Side-chain swaps in a nanobody against a UpxY antiterminator

The target is a UpxY family transcription antiterminator from Membranihabitans.

Target sequence: MALLDDKKHWYAVRTRNRSEKWVVQQLHDKDVEAWIPLKWSIKKYPGRTRKTQIPLIYGYVFVFIDQREYVKVLEAEGVFEFVRFNQQIPTIPADQIELLKYITGENQTMKVQMTDSVMERGDQVEIIGGELTGMSGELVEFKGKHRVLMRMENVGISFFIEVPKEKLRKKK

Starting nanobody, numbered sequentially along the chain: QVQLVESGGGLVRTGGSLRLSCAASGSSSKIDTVKWYRQAPGLQREWIATIFSSGSTQYASSVEGRFTGSRENEETVYLYLNNLEPEDTAVYYCEVRFEGSDPRYWGQGTQVTVSS

A model of the two together, with the target as the first chain:
Amino acid sequence: MALLDDKKHWYAVRTRNRSEKWVVQQLHDKDVEAWIPLKWSIKKYPGRTRKTQIPLIYGYVFVFIDQREYVKVLEAEGVFEFVRFNQQIPTIPADQIELLKYITGENQTMKVQMTDSVMERGDQVEIIGGELTGMSGELVEFKGKHRVLMRMENVGISFFIEVPKEKLRKKK
Amino acid sequence: QVQLVESGGGLVRTGGSLRLSCAASGSSSKIDTVKWYRQAPGLQREWIATIFSSGSTQYASSVEGRFTGSRENEETVYLYLNNLEPEDTAVYYCEVRFEGSDPRYWGQGTQVTVSS
Repeated sequence: MALLDDKKHWYAVRTRNRSEKWVVQQLHDKDVEAWIPLKWSIKKYPGRTRKTQIPLIYGYVFVFIDQREYVKVLEAEGVFEFVRFNQQIPTIPADQIELLKYITGENQTMKVQMTDSVMERGDQVEIIGGELTGMSGELVEFKGKHRVLMRMENVGISFFIEVPKEKLRKKK
Repeated sequence: QVQLVESGGGLVRTGGSLRLSCAASGSSSKIDTVKWYRQAPGLQREWIATIFSSGSTQYASSVEGRFTGSRENEETVYLYLNNLEPEDTAVYYCEVRFEGSDPRYWGQGTQVTVSS
């Protein structure tokens, strides 16, 4: 049995793909705080439009737990394991979770895309205009567009936020 | 001895608002998780909201967008009821779990009545 802190922290859990919402619901039924970022999926059919919310990040669920809840998380059907780094279960800084909640909440028209493939470091930039003023990240080019990359290095997940370049300032 | 008191209910017209509170006393431990339920006459008790220890919230679809839960402090949690409809008429209960504890505690409930 792995030893977690006696205080609650955010952790990432690997789950079966396409089971993330069901895992979150099972955890909530067990009084375990869990969350995943969602995005709208809009499909058009003749005579109608269907909107559903689907996971932004497949195969991951975030949990806010201490040692007492460790086993409850593993008991949820569809949960494989906690994400590990150097044989330890790393915590996720709460401000990274809050950022994800912000950019996927009321601003779901903002284009956010997950990736695990960016290896090169970009220039550090700061957002200087709009709703995300003060946020920092890396300026990268992806699919011909300039984007701000946020790395969650402890769990190996990154995501892009599309921000107009006139709202960016290079940091030194 | 632990005591839970729900309050803030009352009579309100359709479209009105109320603030319910769930206050704990007699425990040395902080409130961990609060769940809100309601029970309308002749119906089964319905879960409507959860406020987790971090302050994060979850809502039943029937109230999402209209009800908002928040933590005031270590002993008190609020549920704001907005844009109330006659179908929201019920006795509202809070269920509390304290830090480091498995037992859950209930209050006596507070009546909410929404008139047309």

All structures and binding outcomes here are computed predictions, not measurements.

The first variant makes the swaps D32R, Q58L and R104H in the starting binder, where D32 forms a salt bridge with target K8, Q58 rests against and hydrogen-bonds to target H28, and R104 pairs with target D31. Is it predicted to bind better or worse than the parent, meaning the best design so far?

Result: Far worse, with no reliable binding position predicted. Reversing the charge beside target K8 and weakening the positive charge beside target D31 could both hurt, but the swaps cannot be judged separately. The parent stays.

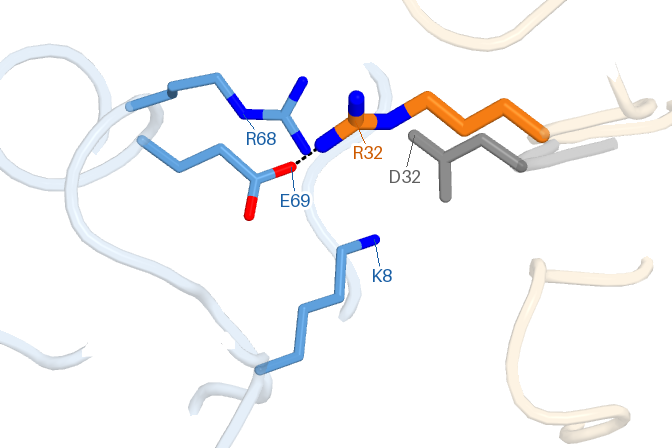
Binder swap D32R near target K8, R68 and E69, with the old side chain gray, the new one orange and target residues blue. The close-ups each come from a single predicted structure, whose polar contacts are dashed; the text follows the consensus of the predictions, so the two can differ.

Binder K35 forms a salt bridge with target D31. Does K35R make the binder stick better in the model?

Result: No, predicted binding stays roughly where it was, and the swap is not kept. Arginine preserves the bridge and adds hydrogen bonds to the backbone of target H28 and D29, while binder T33 and R97 gain contacts with target D31. Lysine probably already supplies what matters here, a positive charge.

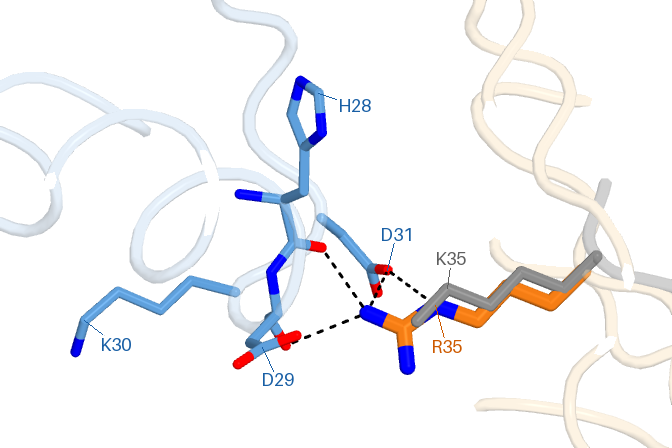
Binder swap K35R with target H28, D29, K30 and D31.

Binder S101, in the CDR3 loop, only grazes target R68. Could S101G boost predicted binding?

Result: No, binding is expected to stay level, so the parent is unchanged. Glycine makes the same faint contact, suggesting that the serine side chain contributes little.

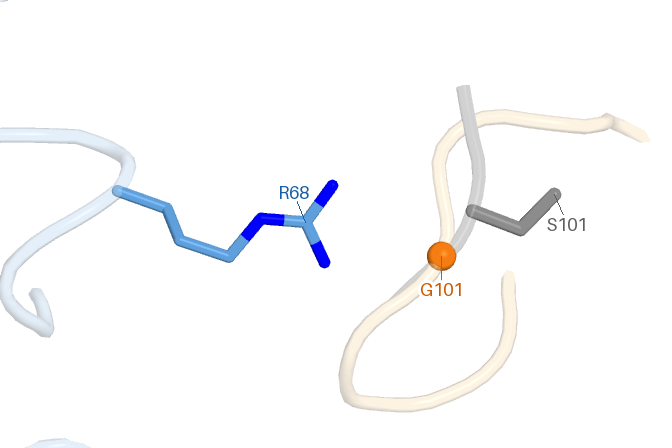
Binder swap S101G beside target R68.

Binder T33, in CDR1, has no consistent contact with the target. After T33V, does predicted binding go down?

Result: No, it is predicted to go up, and this variant becomes the parent. V33 brushes target D31, and binder F52 now lies against target V32, although binder E95 comes near the like charge of target D31. Replacing a hydroxyl with a methyl group may help the neighboring residues pack, since valine's own contact seems too light to explain the gain.

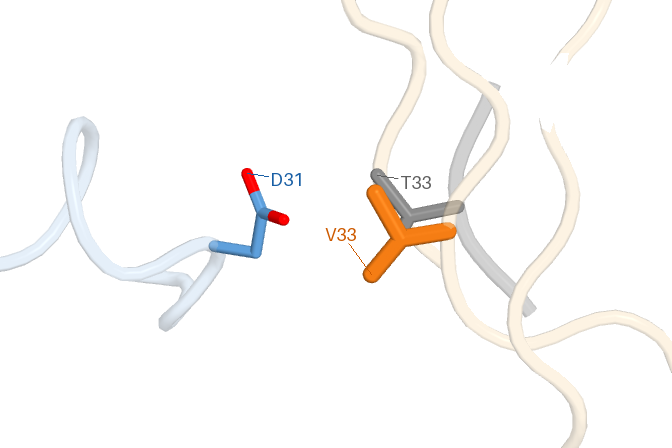
Binder swap T33V beside target D31.

In the new parent, binder K35 pairs with target D31, S53 skims target K8, E33 and F64, and S101 makes a backbone hydrogen bond to target R68. Do K35R, S53N and S101M together give better predicted affinity?

Result: No, predicted affinity is poorer, and the swaps are dropped. Binder R35 keeps the salt bridge, and N53 settles against target K8 and F64 with a backbone hydrogen bond to target E33, but M101 loses touch with the target. Because K35R alone is neutral in the earlier parent, the larger side chains at 53 and 101 are the likelier causes.

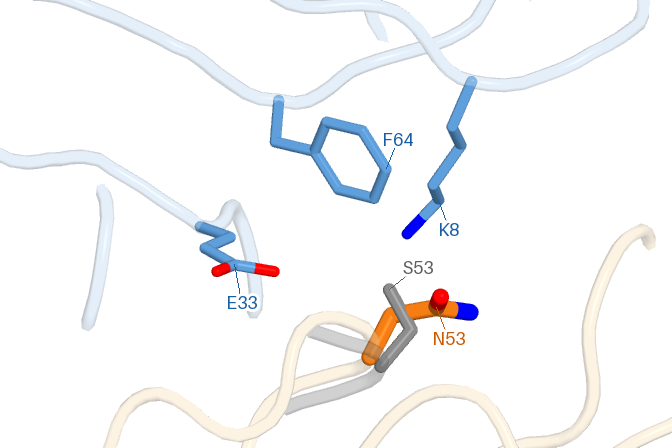
Binder swap S53N with target K8, E33 and F64.

Binder R97 forms a salt bridge with target E69 and a hydrogen bond to the backbone of target D31, while lying near the positive target residues K8 and K72. Binder G100 grazes target R68, and R104 pairs with target D31. Do R97Y, G100Y and R104K leave predicted binding better or worse?

Result: Far worse, and the model cannot place the variant with confidence. Two bulky rings, one replacing a flexible glycine, may reshape CDR3, and lysine may reach target D31 less well than arginine. No swap can be singled out, and none is kept.

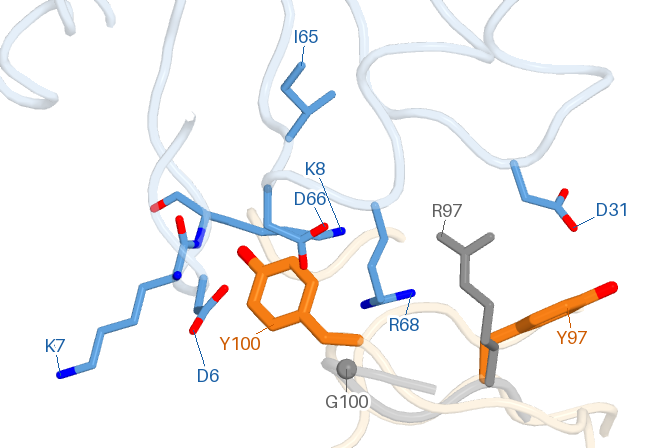
Binder swaps R97Y and G100Y laid onto the parent's pose, near target residues including K8, D31, D66 and R68.

Binder E99 has only a glancing contact with target R68. Does E99L alone make the binder stick better in the model?

Result: No, predicted binding is far worse, with no dependable pose, so the parent stays. The glutamate's charge may help position CDR3 in this parent, but its faint contact does not explain so large a loss.

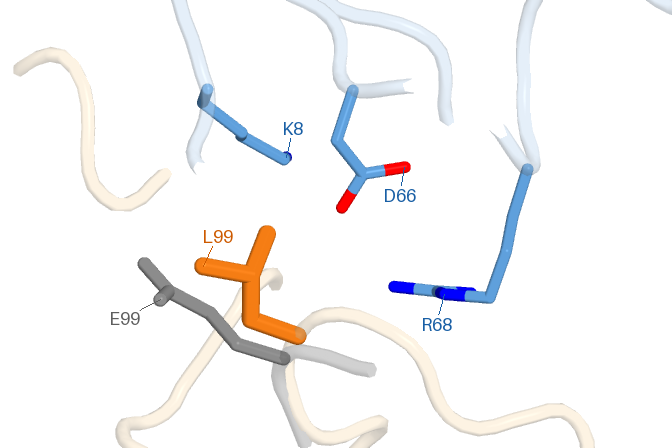
Binder swap E99L laid onto the parent's pose, with target K8, D66 and R68.

In CDR2, binder S56 hydrogen-bonds to target E33, and Q58 rests on target H28. Could S56T with Q58F boost predicted binding?

Result: Yes, binding is expected to improve, and both swaps enter the parent. T56 lies against target E33 and hydrogen-bonds to both it and target K101. F58 covers V24 and H28 on a target helix, while binder W47 and T50 close in on that histidine, T50 with a hydrogen bond. The flat, nonpolar ring probably suits this patch better than glutamine, though this variant alone cannot divide the credit.

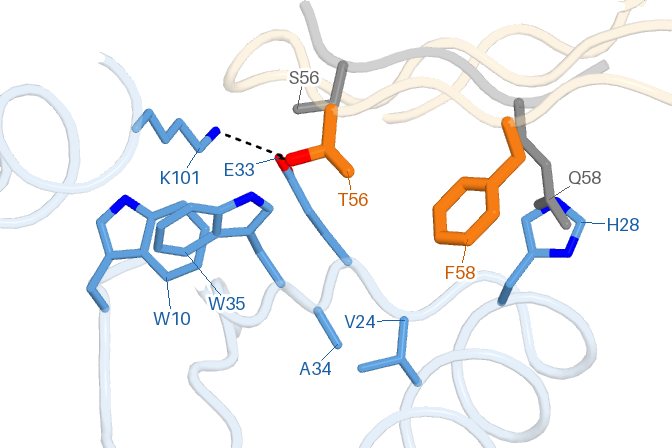
Binder swaps S56T and Q58F with target residues including V24, H28, E33 and K101.

Binder S54 hydrogen-bonds to target E33 through both side chain and backbone and touches target F64. Binder R97 still engages target E69 and D31, close to target K8 and K72, while binder E99 now has no stable contact. After S54A, R97K and E99L, does predicted binding go down?

Result: No, it is predicted to rise, and all three swaps are carried forward. A54 keeps the backbone bond and nestles against target W10 and F64, and L99 leans on target K8. K97 only brushes target D31, shedding both the salt bridge and the nearby like charges. Binder G55 gains a backbone bond to target E33, and T56 reaches target W35. A methyl group suited to aromatic neighbors and reduced repulsion could both help. E99L, very damaging alone in an earlier parent, is tolerated here, so its effect seems to depend on its surroundings.

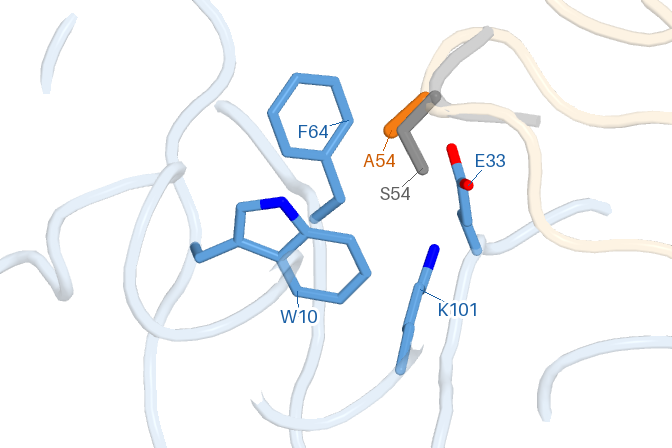
Binder swap S54A with target W10, E33, F64 and K101.

Binder T56 hydrogen-bonds to target E33 and K101 and sits against target E33 and W35. Does going back to serine, T56S, give better predicted affinity than the parent has?

Result: No, predicted affinity is about equal, and T56 stays. Serine holds on to target E33 but lets go of K101 and W35, so those contacts appear dispensable. This also points to Q58F as the main source of the earlier paired gain.

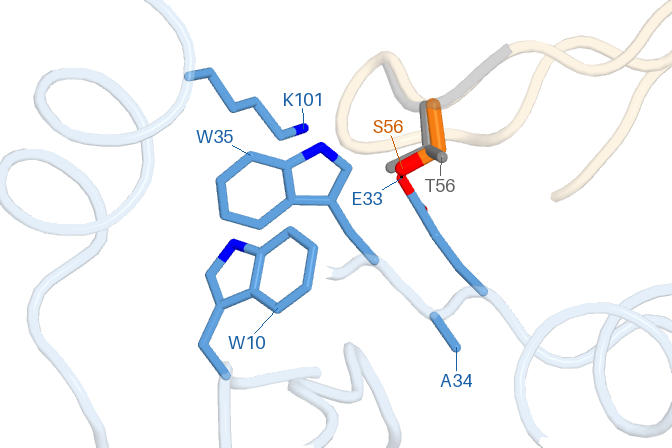
Binder swap T56S with target residues including E33, W35 and K101.

Binder F58 lies across target V24 and H28. Does F58Y leave predicted binding better or worse?

Result: Neither; modelled binding looks about equal, and the parent keeps F58. Tyrosine preserves the packing and adds a hydrogen bond to the backbone of target A34, while binder K97 settles against target D31. The ring seems to do the work, and the new bond may merely replace one with water.

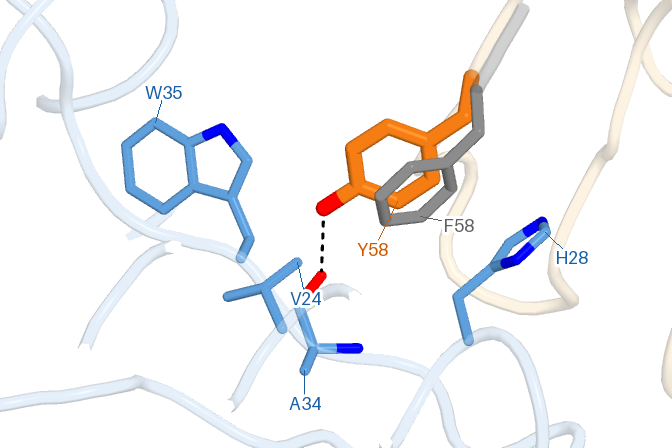
Binder swap F58Y with target V24, H28, A34 and W35.

Binder F52 spreads over target H28, D31, V32 and E33, A54 fits against target W10 and F64, and F58 covers target V24 and H28. Could F52S, A54L and F58Y boost predicted binding?

Result: No, binding is expected to fall sharply, no convincing complex emerges, and the parent stays. Since F58Y alone is neutral, the likely causes are loss of the central ring at 52, crowding by leucine at 54, or both.

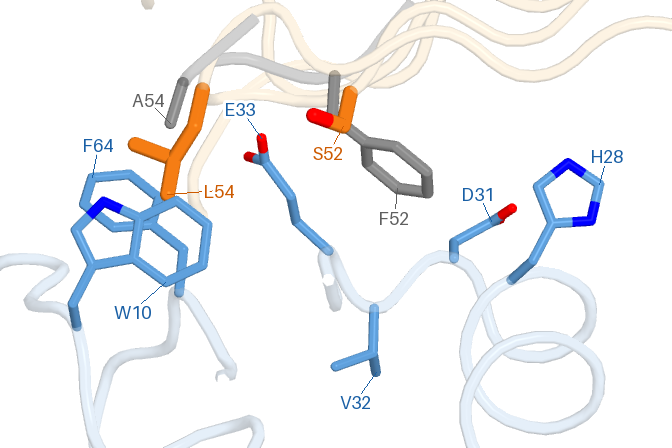
Binder swaps A54L and F52S laid onto the parent's pose, with target W10, H28, D31, V32, E33 and F64.

Binder S53 and G55 make backbone hydrogen bonds to target E33, which the S53 side chain also engages, and binder K97 lightly touches target D31. After S53T, G55A and K97E, does predicted binding go down?

Result: Yes, it is predicted to drop steeply, with no trustworthy pose, and the variant is discarded. Glutamate at 97 may repel target D31, and the added methyl groups may strain the CDR2 turn, but their shares are unknown.

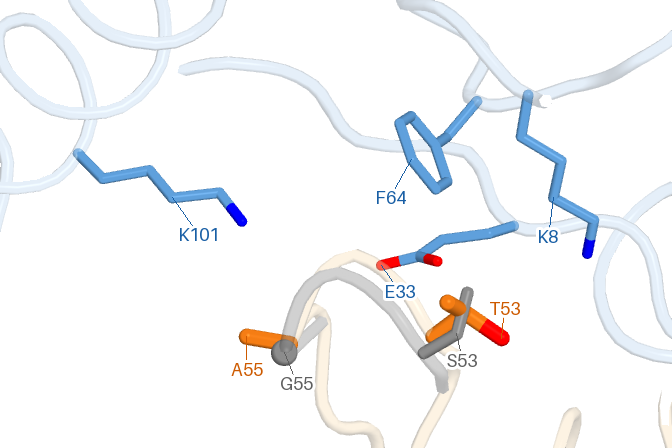
Binder swaps S53T and G55A laid onto the parent's pose, with target K8, E33, F64 and K101.

Binder G55 bonds through its backbone to target E33, F58 rests on target V24 and H28, and R104 forms a salt bridge with target D31. Do G55L, F58N and R104Y make the binder stick better in the model?

Result: No, predicted binding is worse, and the parent stands. L55 keeps the backbone bond, binder A54 gains one to target K101, and Y104 trades the salt bridge for a hydrogen bond. N58 only skims target Q25 and H28, and binder W47 and T50 lose their hold on that histidine. Looser helix packing and the missing charge pair are both plausible causes.

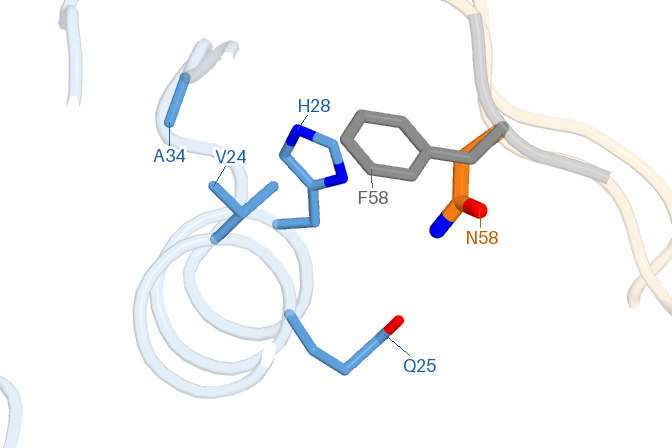
Binder swap F58N with target V24, Q25, H28 and A34.

Binder A54 sits against target W10 and F64, F58 against target V24 and H28, and L99 against target K8. Do A54I, F58L and L99R give better predicted affinity than the parent has?

Result: No, predicted affinity is far poorer, and none is kept. I54 retains alanine's contacts and also presses on target E33. L58 touches target H28 but misses V24, binder W47 and T50 again disengage, and R99 finds no lasting partner. Losing the ring, crowding position 54 and placing a positive charge near target K8 may all contribute.

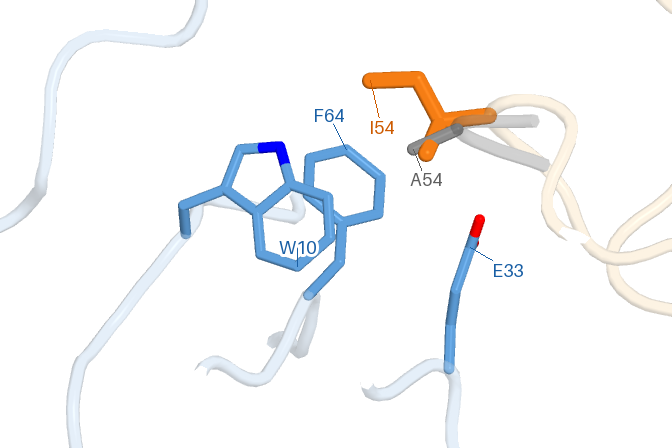
Binder swap A54I with target W10, E33 and F64.

The best design overall carries T33V, S54A, S56T, Q58F, R97K and E99L. It is predicted to bind far better than the starting nanobody, with a confidently modelled interface.

Final sequence: QVQLVESGGGLVRTGGSLRLSCAASGSSSKIDVVKWYRQAPGLQREWIATIFSAGTTFYASSVEGRFTGSRENEETVYLYLNNLEPEDTAVYYCEVKFLGSDPRYWGQGTQVTVSS

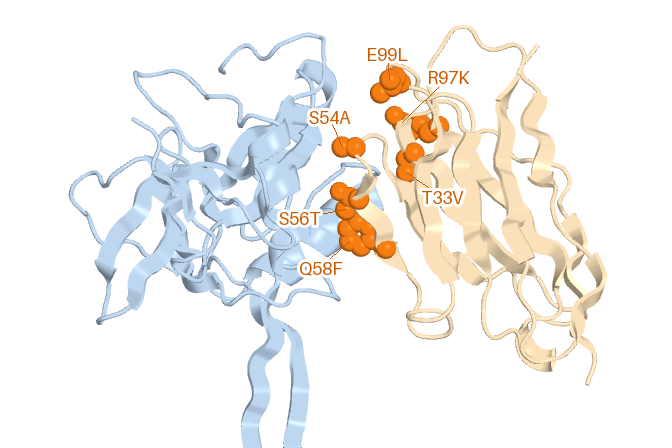
The final complex, with the target pale blue, the binder pale orange and side chains that differ from the start as orange spheres.

The predictions favor a binder whose CDR2 carries the interface. That means an aromatic ring at 58, phenylalanine or tyrosine, over target V24 and H28, supported by binder W47, T50 and F52. Binder residues 53 to 56 hydrogen-bond to target E33 and are best kept small, with alanine at 54 facing target W10 and F64 and either threonine or serine at 56.

Around this core, the favored binder meets target D31 with valine at 33, lysine or arginine at 35 and arginine at 104, and meets target K8 with aspartate at 32. Leucine at 99 is favored only in the company of A54 and K97, in a parent already carrying T56 and F58. The predictions argue against removing the rings at binder 52 or 58, enlarging 54, or placing like charges beside target K8 and D31, although these warnings come from combined swaps. Extra hydrogen bonds alone, as at binder 35 and 58, bring no predicted gain.